A histidine on one of the target's strands, surrounded by valine, isoleucine and lysine side chains, offered a hydrogen-bonding partner within a patch otherwise suited to nonpolar packing. The target was a dioxygenase from Leptospiraceae, and the binder was a nanobody. All structures and effects on binding were computed, not measured.

Target sequence: MIIVEGIDYIVIPTGDLDSTVKFYSELFDFETIEERSGEFAIMGLDNVNIKLLQLSGTKGALNDTKSPVISFVLDVDDFTEAIGELESKSIQIVKGPESRDGGEFLHFLDPSGNIIEINYKES

Starting nanobody: EVQLVESGGGLVQTGGSLRLSCTASGSVVLPLAAGWYRQVPGTQYELVAGIFSGGYTSYEDSVKGRFTISRDNAKNTLYLQMNSLKPEDTGMYYCAGFDKSRYGLSWGQGTQVTVSS

The predicted pose of the binder on its target:
């Protein structure tokens, strides 16, 4: 048995580091914890860390795996405000809102083509 | 079957410019996500530039400042303006776009760019 103390960070493949840092900062209010230009940025929000890893000369920009790389849970009762925020930034939804497990989810793309999910659950 | 058609490739001298075009049809929705990939002879595919909803763009480091991606939503057309071309830019350039029916990428057939010294 391997005992895990928690998640250090989730690695997200990134094509353009600067634009992707802006995306996560502006949409979710992630703050940069550590950055190495042209290589990676580690960003944090509350107890969640993501590592944006710039993949030079390889895959990682437009994601073709048909699944989200991450799901953020929202403390909300519906998506009204979230959809308004996405619309205000001209970010289009690629799937949902759809019901799932006593809540809803929806999908959109980050600037590297990764599918991002947000969800909420009722009670 | 072919939902993305590239054009605008050709032979150009070092320091020259080319403009690639890609017209999408069917279930490919360029305003959601689209981009240009290239395959340099003897190498794997690499992303050159991407453009996404919200106006976010992404560029490979080696082309930043030289290449500009843009799109015309009314014409369902994606563009890549390539300036200050180098022999290293020689390769087959492919348009890719988010296809709602596949929930993933669809690809064009490619257009050849050759930069001579």
């Amino acid at each position: 048995m391997i005992i895990v103390e928690g998640i250090d960070y989730i690695v997200i493949p990134t094509g353009d580091l600067d634009s992707t840092v802006k995306f996560y900062s502006e949409l979710f209010d992630f703050e940069t914890i550590e950055e190495r230009s042209g290589e990676f940025a580690i960003m944090g929000l509350d107890n969640v860390n993501i590592k944006l890893l710039q993949l030079s000369g390889t895959k990682g920009a437009l994601n073709d795996t048909k699944s989200p790389v991450i799901s953020f849970v929202l403390d909300v009762d519906d998506f009204t405000e979230a959809i308004g925020e996405l619309e205000s930034k001209s970010i289009q939804i690629v799937k949902g809102p759809e019901s799932r497990d006593g809540g809803e989810f929806l999908h959109f793309l980050d600037p590297s083509g990764n599918i991002i999910e947000i969800n909420y659950k009722e009670s | 079957e072919v939902q993305l058609v590239e054009s605008g490739g050709g032979l150009v001298q070092t320091g020259g410019s080319l403009r690639l075009s890609c017209t999408a049809s069917g279930s490919v929705v360029l305003p959601l996500a689209a981009g240009w990939y290239r395959q340099v002879p003897g190498t794997q595919y690499e992303l050159v530039a991407g453009i996404f909803s919200g106006g976010y763009t992404s560029y490979e480091d080696s082309v930043k400042g030289r290449f500009t991606i843009s799109r015309d939503n009314a014409k369902n057309t994606l563009y890549l303006q390539m300036n200050s071309l180098k022999p290293e830019d020689t390769g087959m350039y492919y348009c890719a776009g988010f296809d709602k029916s596949r929930y993933g990428l669809s690809w064009g057939q490619g257009t050849q760019v050759t930069v001579s010294s």

Residues were numbered sequentially along each chain, and every swap was made in the binder. At the start, Tyr103 of the binder's CDR3 met that histidine, His107, while Phe98 of the same loop lay against the target's Val94 and Leu109. From CDR2, Phe52 covered the target's Leu62 and its loop from Pro111 to Gly113. This design served as the first running best.

The predicted effect of F52H with R102Q was much weaker binding. The variant could not be placed reliably on the target. Binder Arg102 had bonded to target Lys66 through its backbone, which glutamine could also do, so suspicion fell on the polar histidine replacing the well-packed Phe52. Neither swap was tested alone, and neither was kept.

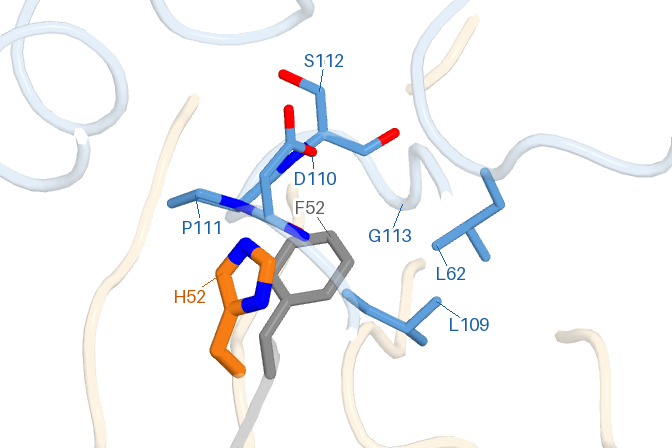
F52H laid onto the earlier pose near target Leu62 and Pro111 to Gly113, with the old side chain gray, the new one orange and target residues blue. In every panel, a dashed line is a polar contact in that particular model; the text follows the consensus of the predictions, so the two can differ.

Next to the running best, the P31G and K100L variant was predicted to bind better. The binder's position 31 lost a faint contact with target Gln92, while Leu100 only brushed target Val94, as the lysine had. Leucine may have suited that nonpolar neighbor, but the contacts did not explain the gain. Both swaps were carried forward.

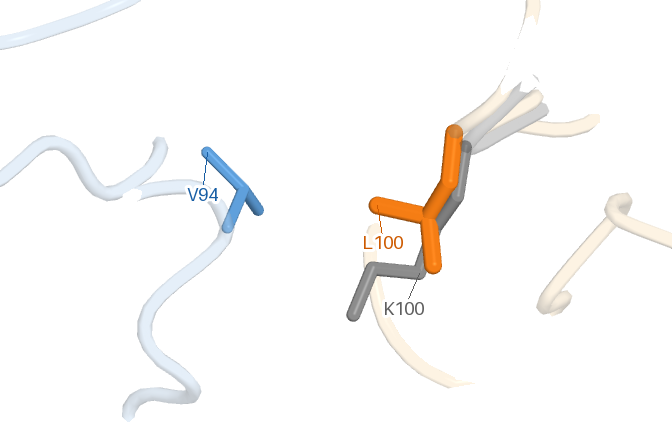
K100L beside target Val94.

Making G54D and S58A was predicted to compromise binding severely, and the pair was dropped. Binder Gly54 had formed a backbone-to-backbone hydrogen bond with target Ser90, and binder Ser58 had grazed target Gly15 and Asp16. No dependable pose emerged afterward. One possible cost was bringing a charged aspartate near the target's nonpolar Ile91.

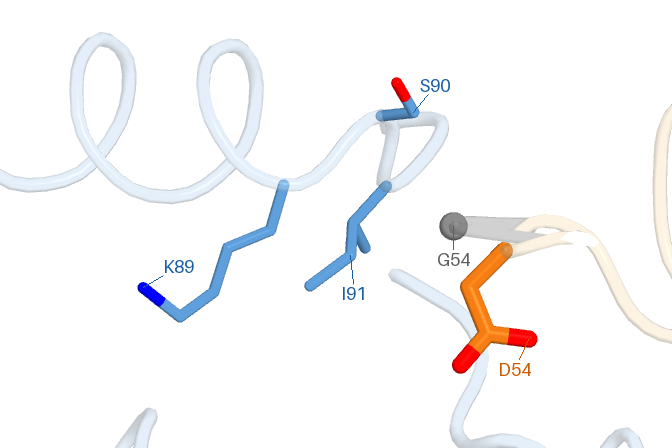
G54D near target Lys89, Ser90 and Ile91.

In the model, A33G with S53K appeared to leave the binder far worse at binding, and both were discarded. Binder Ser53 had hydrogen-bonded to the target backbone at Ser90 and Gln92, whereas lysine merely rested on target Ile91. Position 33 traded a light touch on target Leu109 for one on Leu62. Binder Gly54 and Tyr56 also lost their holds on target Ser90 and Phe23, respectively, suggesting that CDR2 had been unseated.

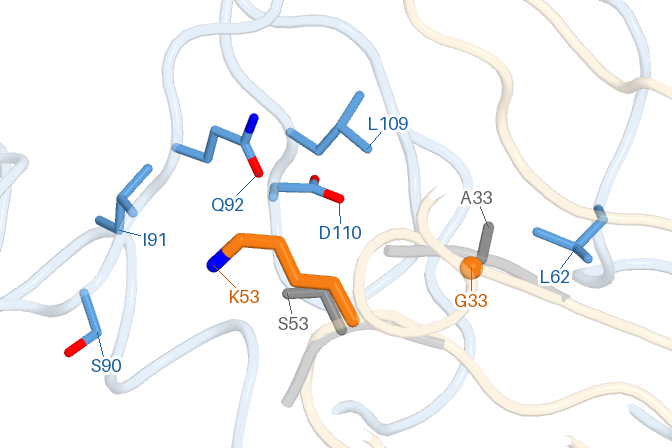
S53K and A33G, with the old binder laid onto the new pose, near target Leu62, Ser90, Ile91, Gln92 and Leu109.

The computed result of Y56H with Y103P was a large loss of affinity. Binder Tyr56 had lain against target Ser19, Phe23 and Pro111, and binder Tyr103 had bonded to target His107 amid Lys66, Val94, Lys95 and Ile115. Proline could supply neither that reach nor that bond, which may explain the lack of a convincing complex. The running best stood.

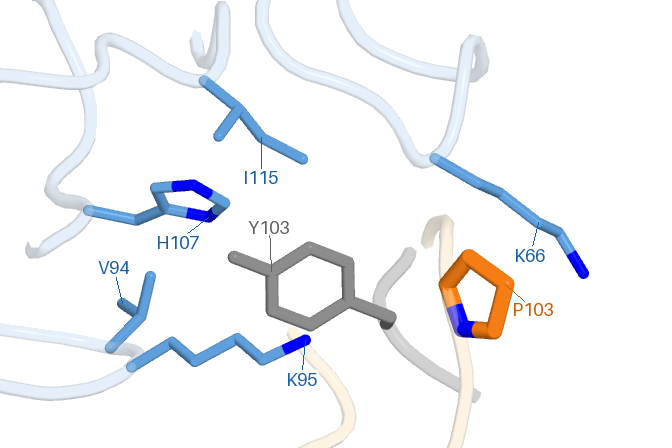
Y103P laid onto the earlier pose among target Lys66, Val94, His107 and Ile115.

Compared with the running best, the V29A and L32A variant bound better in the model. Binder Leu32 had pressed on target Gln92 and Val94; alanine kept the Gln92 contact and added a hydrogen bond to it from its own backbone. Binder Ala29 now brushed Gln92 too, although binder Ser53 lost its bond there. Smaller side chains perhaps let CDR1 settle closer. Both swaps were kept.

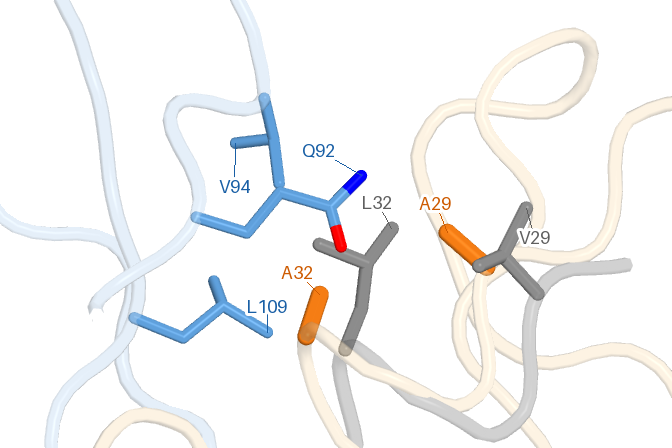
L32A and V29A near target Gln92, Val94 and Leu109.

Introducing G31R and Y103F would, by the prediction, have impaired binding greatly. Binder Arg31 only skimmed target Ser90 and Gln92. Phe103 preserved the binder tyrosine's packing but, lacking the hydroxyl, lost the bond to target His107. New contacts from binder Leu47 and Ser53 did not compensate. The hydroxyl therefore seemed valuable, although the arginine could have contributed, and the pair was rejected.

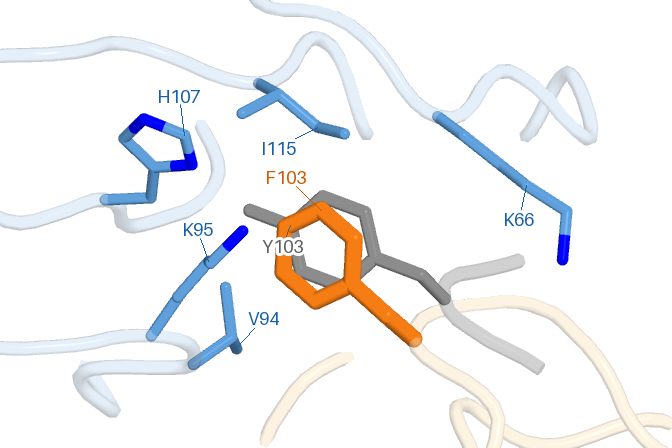
Y103F among target Lys66, Val94, Lys95, His107 and Ile115.

As modelled, A34I with G54S left the nanobody a much poorer binder, without a trustworthy pose. Binder Ala34 had lightly touched target Leu62, and binder Gly54 had bonded to target Ser90. Isoleucine may have been too bulky, or serine poorly suited to its surroundings, but the causes could not be separated. Neither swap was retained.

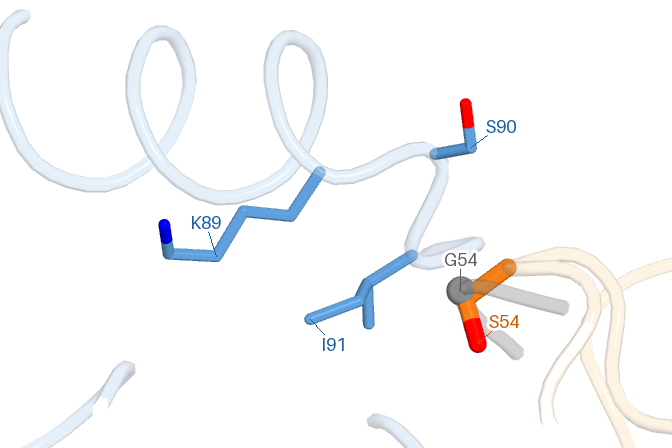
G54S laid onto the earlier pose near target Lys89, Ser90 and Ile91.

The expected effect of F52G with L105I was much weaker binding, so both were set aside. Glycine kept none of binder Phe52's packing on target Leu62 and the Pro111 loop. Binder Ile105 still met Leu62 but lacked the leucine's backbone bond to target Asp64. The whole nanobody shifted, plausibly because the missing ring had helped position it.

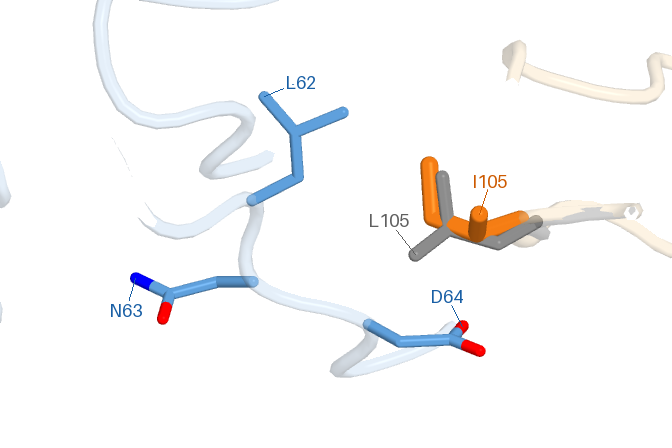
L105I near target Leu62, Asn63 and Asp64.

Against the running best, the S53N and Y103R variant was predicted to bind far worse and was not kept. Binder Ser53 had rested on target Ile91, and binder Tyr103 had filled the patch around target His107. The new contacts could not be established, but an arginine there might have been repelled by the target's Lys66 and Lys95.

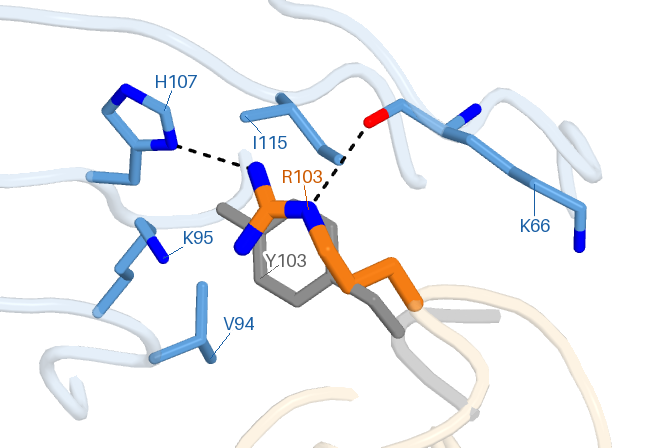
Y103R near target Lys66, Lys95 and His107.

Had A33F and Y103V been adopted, predicted binding would have suffered badly. Binder Ala33 had sat just within reach of target Leu62 and Leu109, where phenylalanine may have been crowded. Valine, meanwhile, could not replace the tyrosine's bond to target His107. With no reliable placement of the variant, both explanations remained inferences.

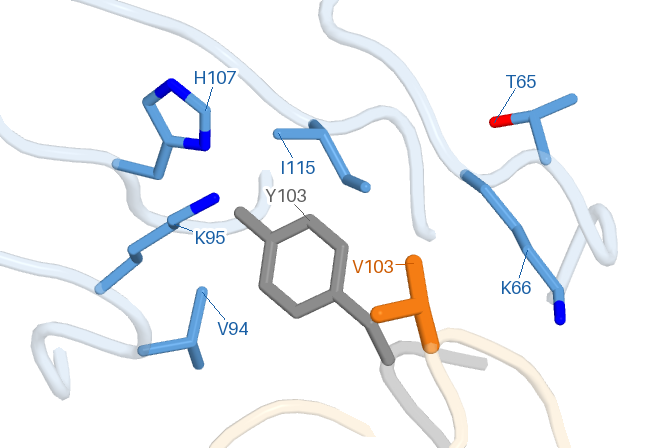
Y103V laid onto the earlier pose near target Lys66, Val94, His107 and Ile115.

In the model, A33V with R102V appeared to leave the binder worse at binding. Binder Val33 made fuller contact with target Leu62 and Leu109, and Val102 replaced a positive charge near target Lys66 with a backbone hydrogen bond. Both changes looked helpful locally, yet binder Phe52 lost contact with target Gly113. Added bulk at 33 may have nudged that ring. The running best was unchanged.

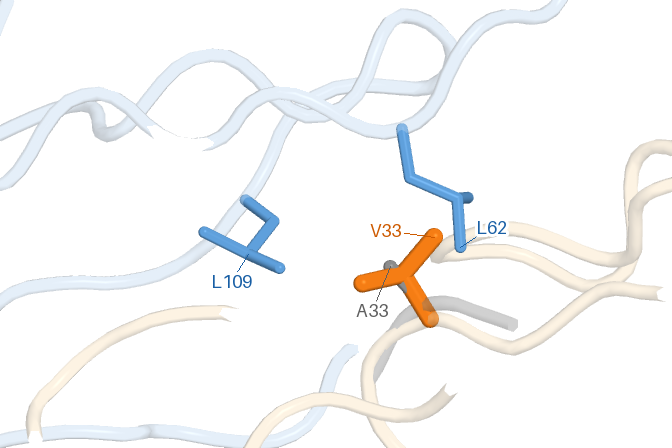
A33V beside target Leu62 and Leu109.

The modelled consequence of A32L with F52A was a steep fall in affinity, and the pair was dropped. The first swap restored leucine where alanine had bonded to target Gln92. The second reduced the ring covering target Leu62 and the Pro111 loop to a methyl group. No credible pose remained, consistent with the loss of an anchor.

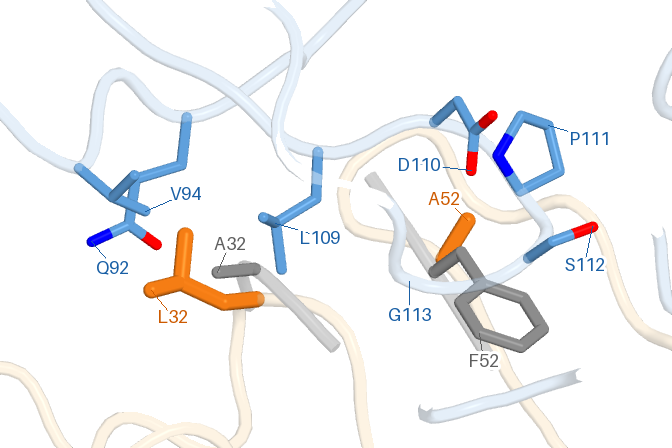
F52A and A32L laid onto the earlier pose near target Gln92, Val94 and Pro111 to Gly113.

Next to the running best, the G54L and S58L variant was computed to bind better. Binder Leu54 gave up glycine's bond to target Ser90 but packed against target Phe23, Lys89 and Ile91. Binder Leu58 spread over target Gly15, Asp16 and Thr58, where serine had scarcely reached Asp16. The binder's framework Leu47 also gained packing and a backbone bond with target Thr58, while its Ser53 and Tyr56 relinquished target Ile91 and Phe23. Broader nonpolar contact apparently outweighed the losses, and both swaps were carried forward.

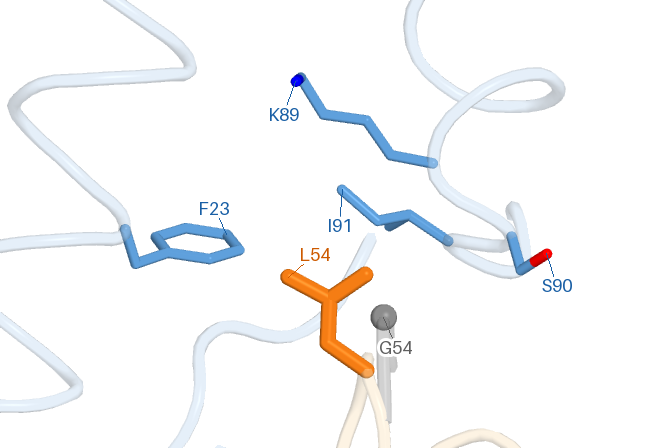
G54L among target Phe23, Lys89, Ser90 and Ile91.

Adding G31Y and F52I was predicted to compromise binding heavily, and neither was kept. Binder Tyr31 leaned on target Gln92, which glycine had only grazed, but Ile52 missed target Ala61 and Gly113, both reached by the phenylalanine. The binder's Ala32 and Ser53 also lost contact with target Leu109, and its Leu58 moved from target Thr58 to Ala61. A branched nonpolar side chain seemed a poor substitute for a flat ring.

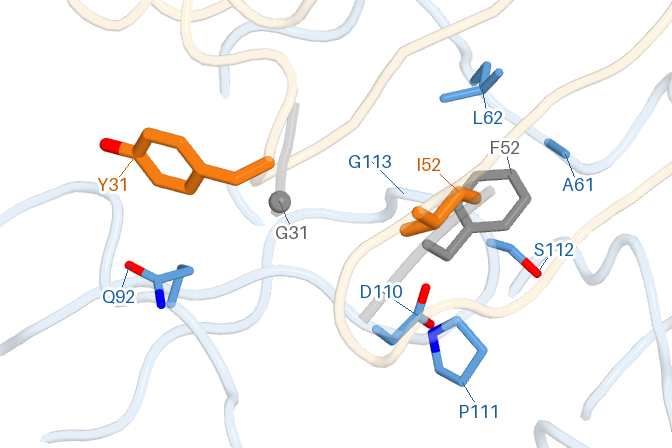
F52I and G31Y near target Ala61, Leu62, Gln92 and Pro111 to Gly113.

In the prediction, G35S with F98Y left the binder far less able to bind, and the running best stayed. Binder Gly35 had lain at the edge of target Leu62, and binder Phe98 against target Val94 and Leu109. Each swap brought a hydroxyl toward nonpolar surface, a plausible penalty, although no clear pose was available to support this.

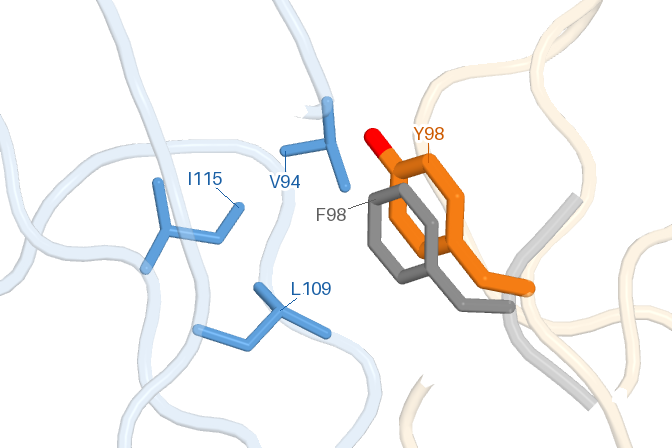
F98Y laid onto the earlier pose near target Val94, Leu109 and Ile115.

The predicted effect of Y59K with Y103V was much weaker binding, and the pair was rejected. Binder position 59 only brushed target Thr58 with either side chain. Binder Val103, however, lost the bond to target His107 and the packing on Val94, making just glancing contact with target Thr65, Lys66, Lys95 and Ile115. The binder's Ala32 and Ser53 also let go of target Leu109. The contacts pointed to the missing Tyr103 as the larger cost.

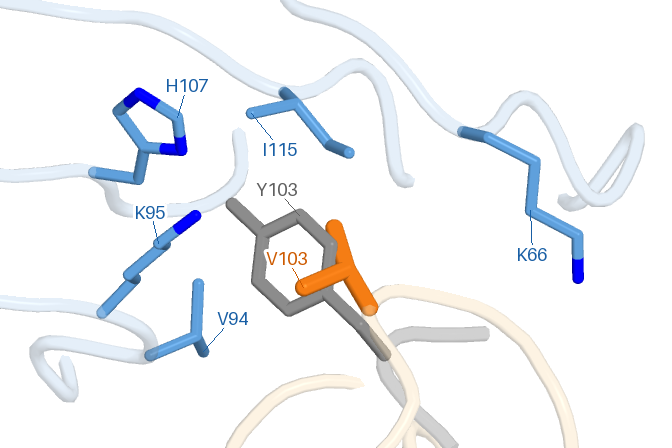
Y103V among target Lys66, Val94, Lys95, His107 and Ile115.

The best design overall carried V29A, P31G, L32A, G54L, S58L and K100L. It was predicted to bind far better than the starting nanobody, through a confidently modelled interface.

Final nanobody: EVQLVESGGGLVQTGGSLRLSCTASGSVALGAAAGWYRQVPGTQYELVAGIFSLGYTLYEDSVKGRFTISRDNAKNTLYLQMNSLKPEDTGMYYCAGFDLSRYGLSWGQGTQVTVSS

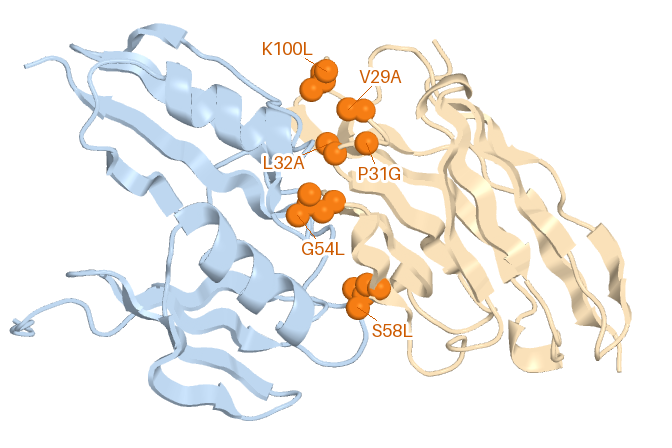
The final complex, with the target pale blue, the binder pale orange and side chains differing from the start as orange spheres.

For this target, the predictions favored a binder built around aromatic anchors: Tyr103, with its hydroxyl on target His107; Phe52, across target Leu62 and the Pro111 loop; and Phe98, on target Val94 and Leu109. The binder's Tyr37, Leu47 and Leu105 supplied further packing and hydrogen bonds along the target's Leu62 loop. Around this core, the predictions favored leucines at binder positions 54, 58 and 100, small residues at 29, 31 and 32, and serine at 53. They disfavored variants that replaced an anchor, enlarged positions 31 to 35 or 53, or put aspartate or serine at 54. Because every swap was made alongside another, these preferences were best supported at positions 52 and 103, where varied replacements all accompanied large predicted losses.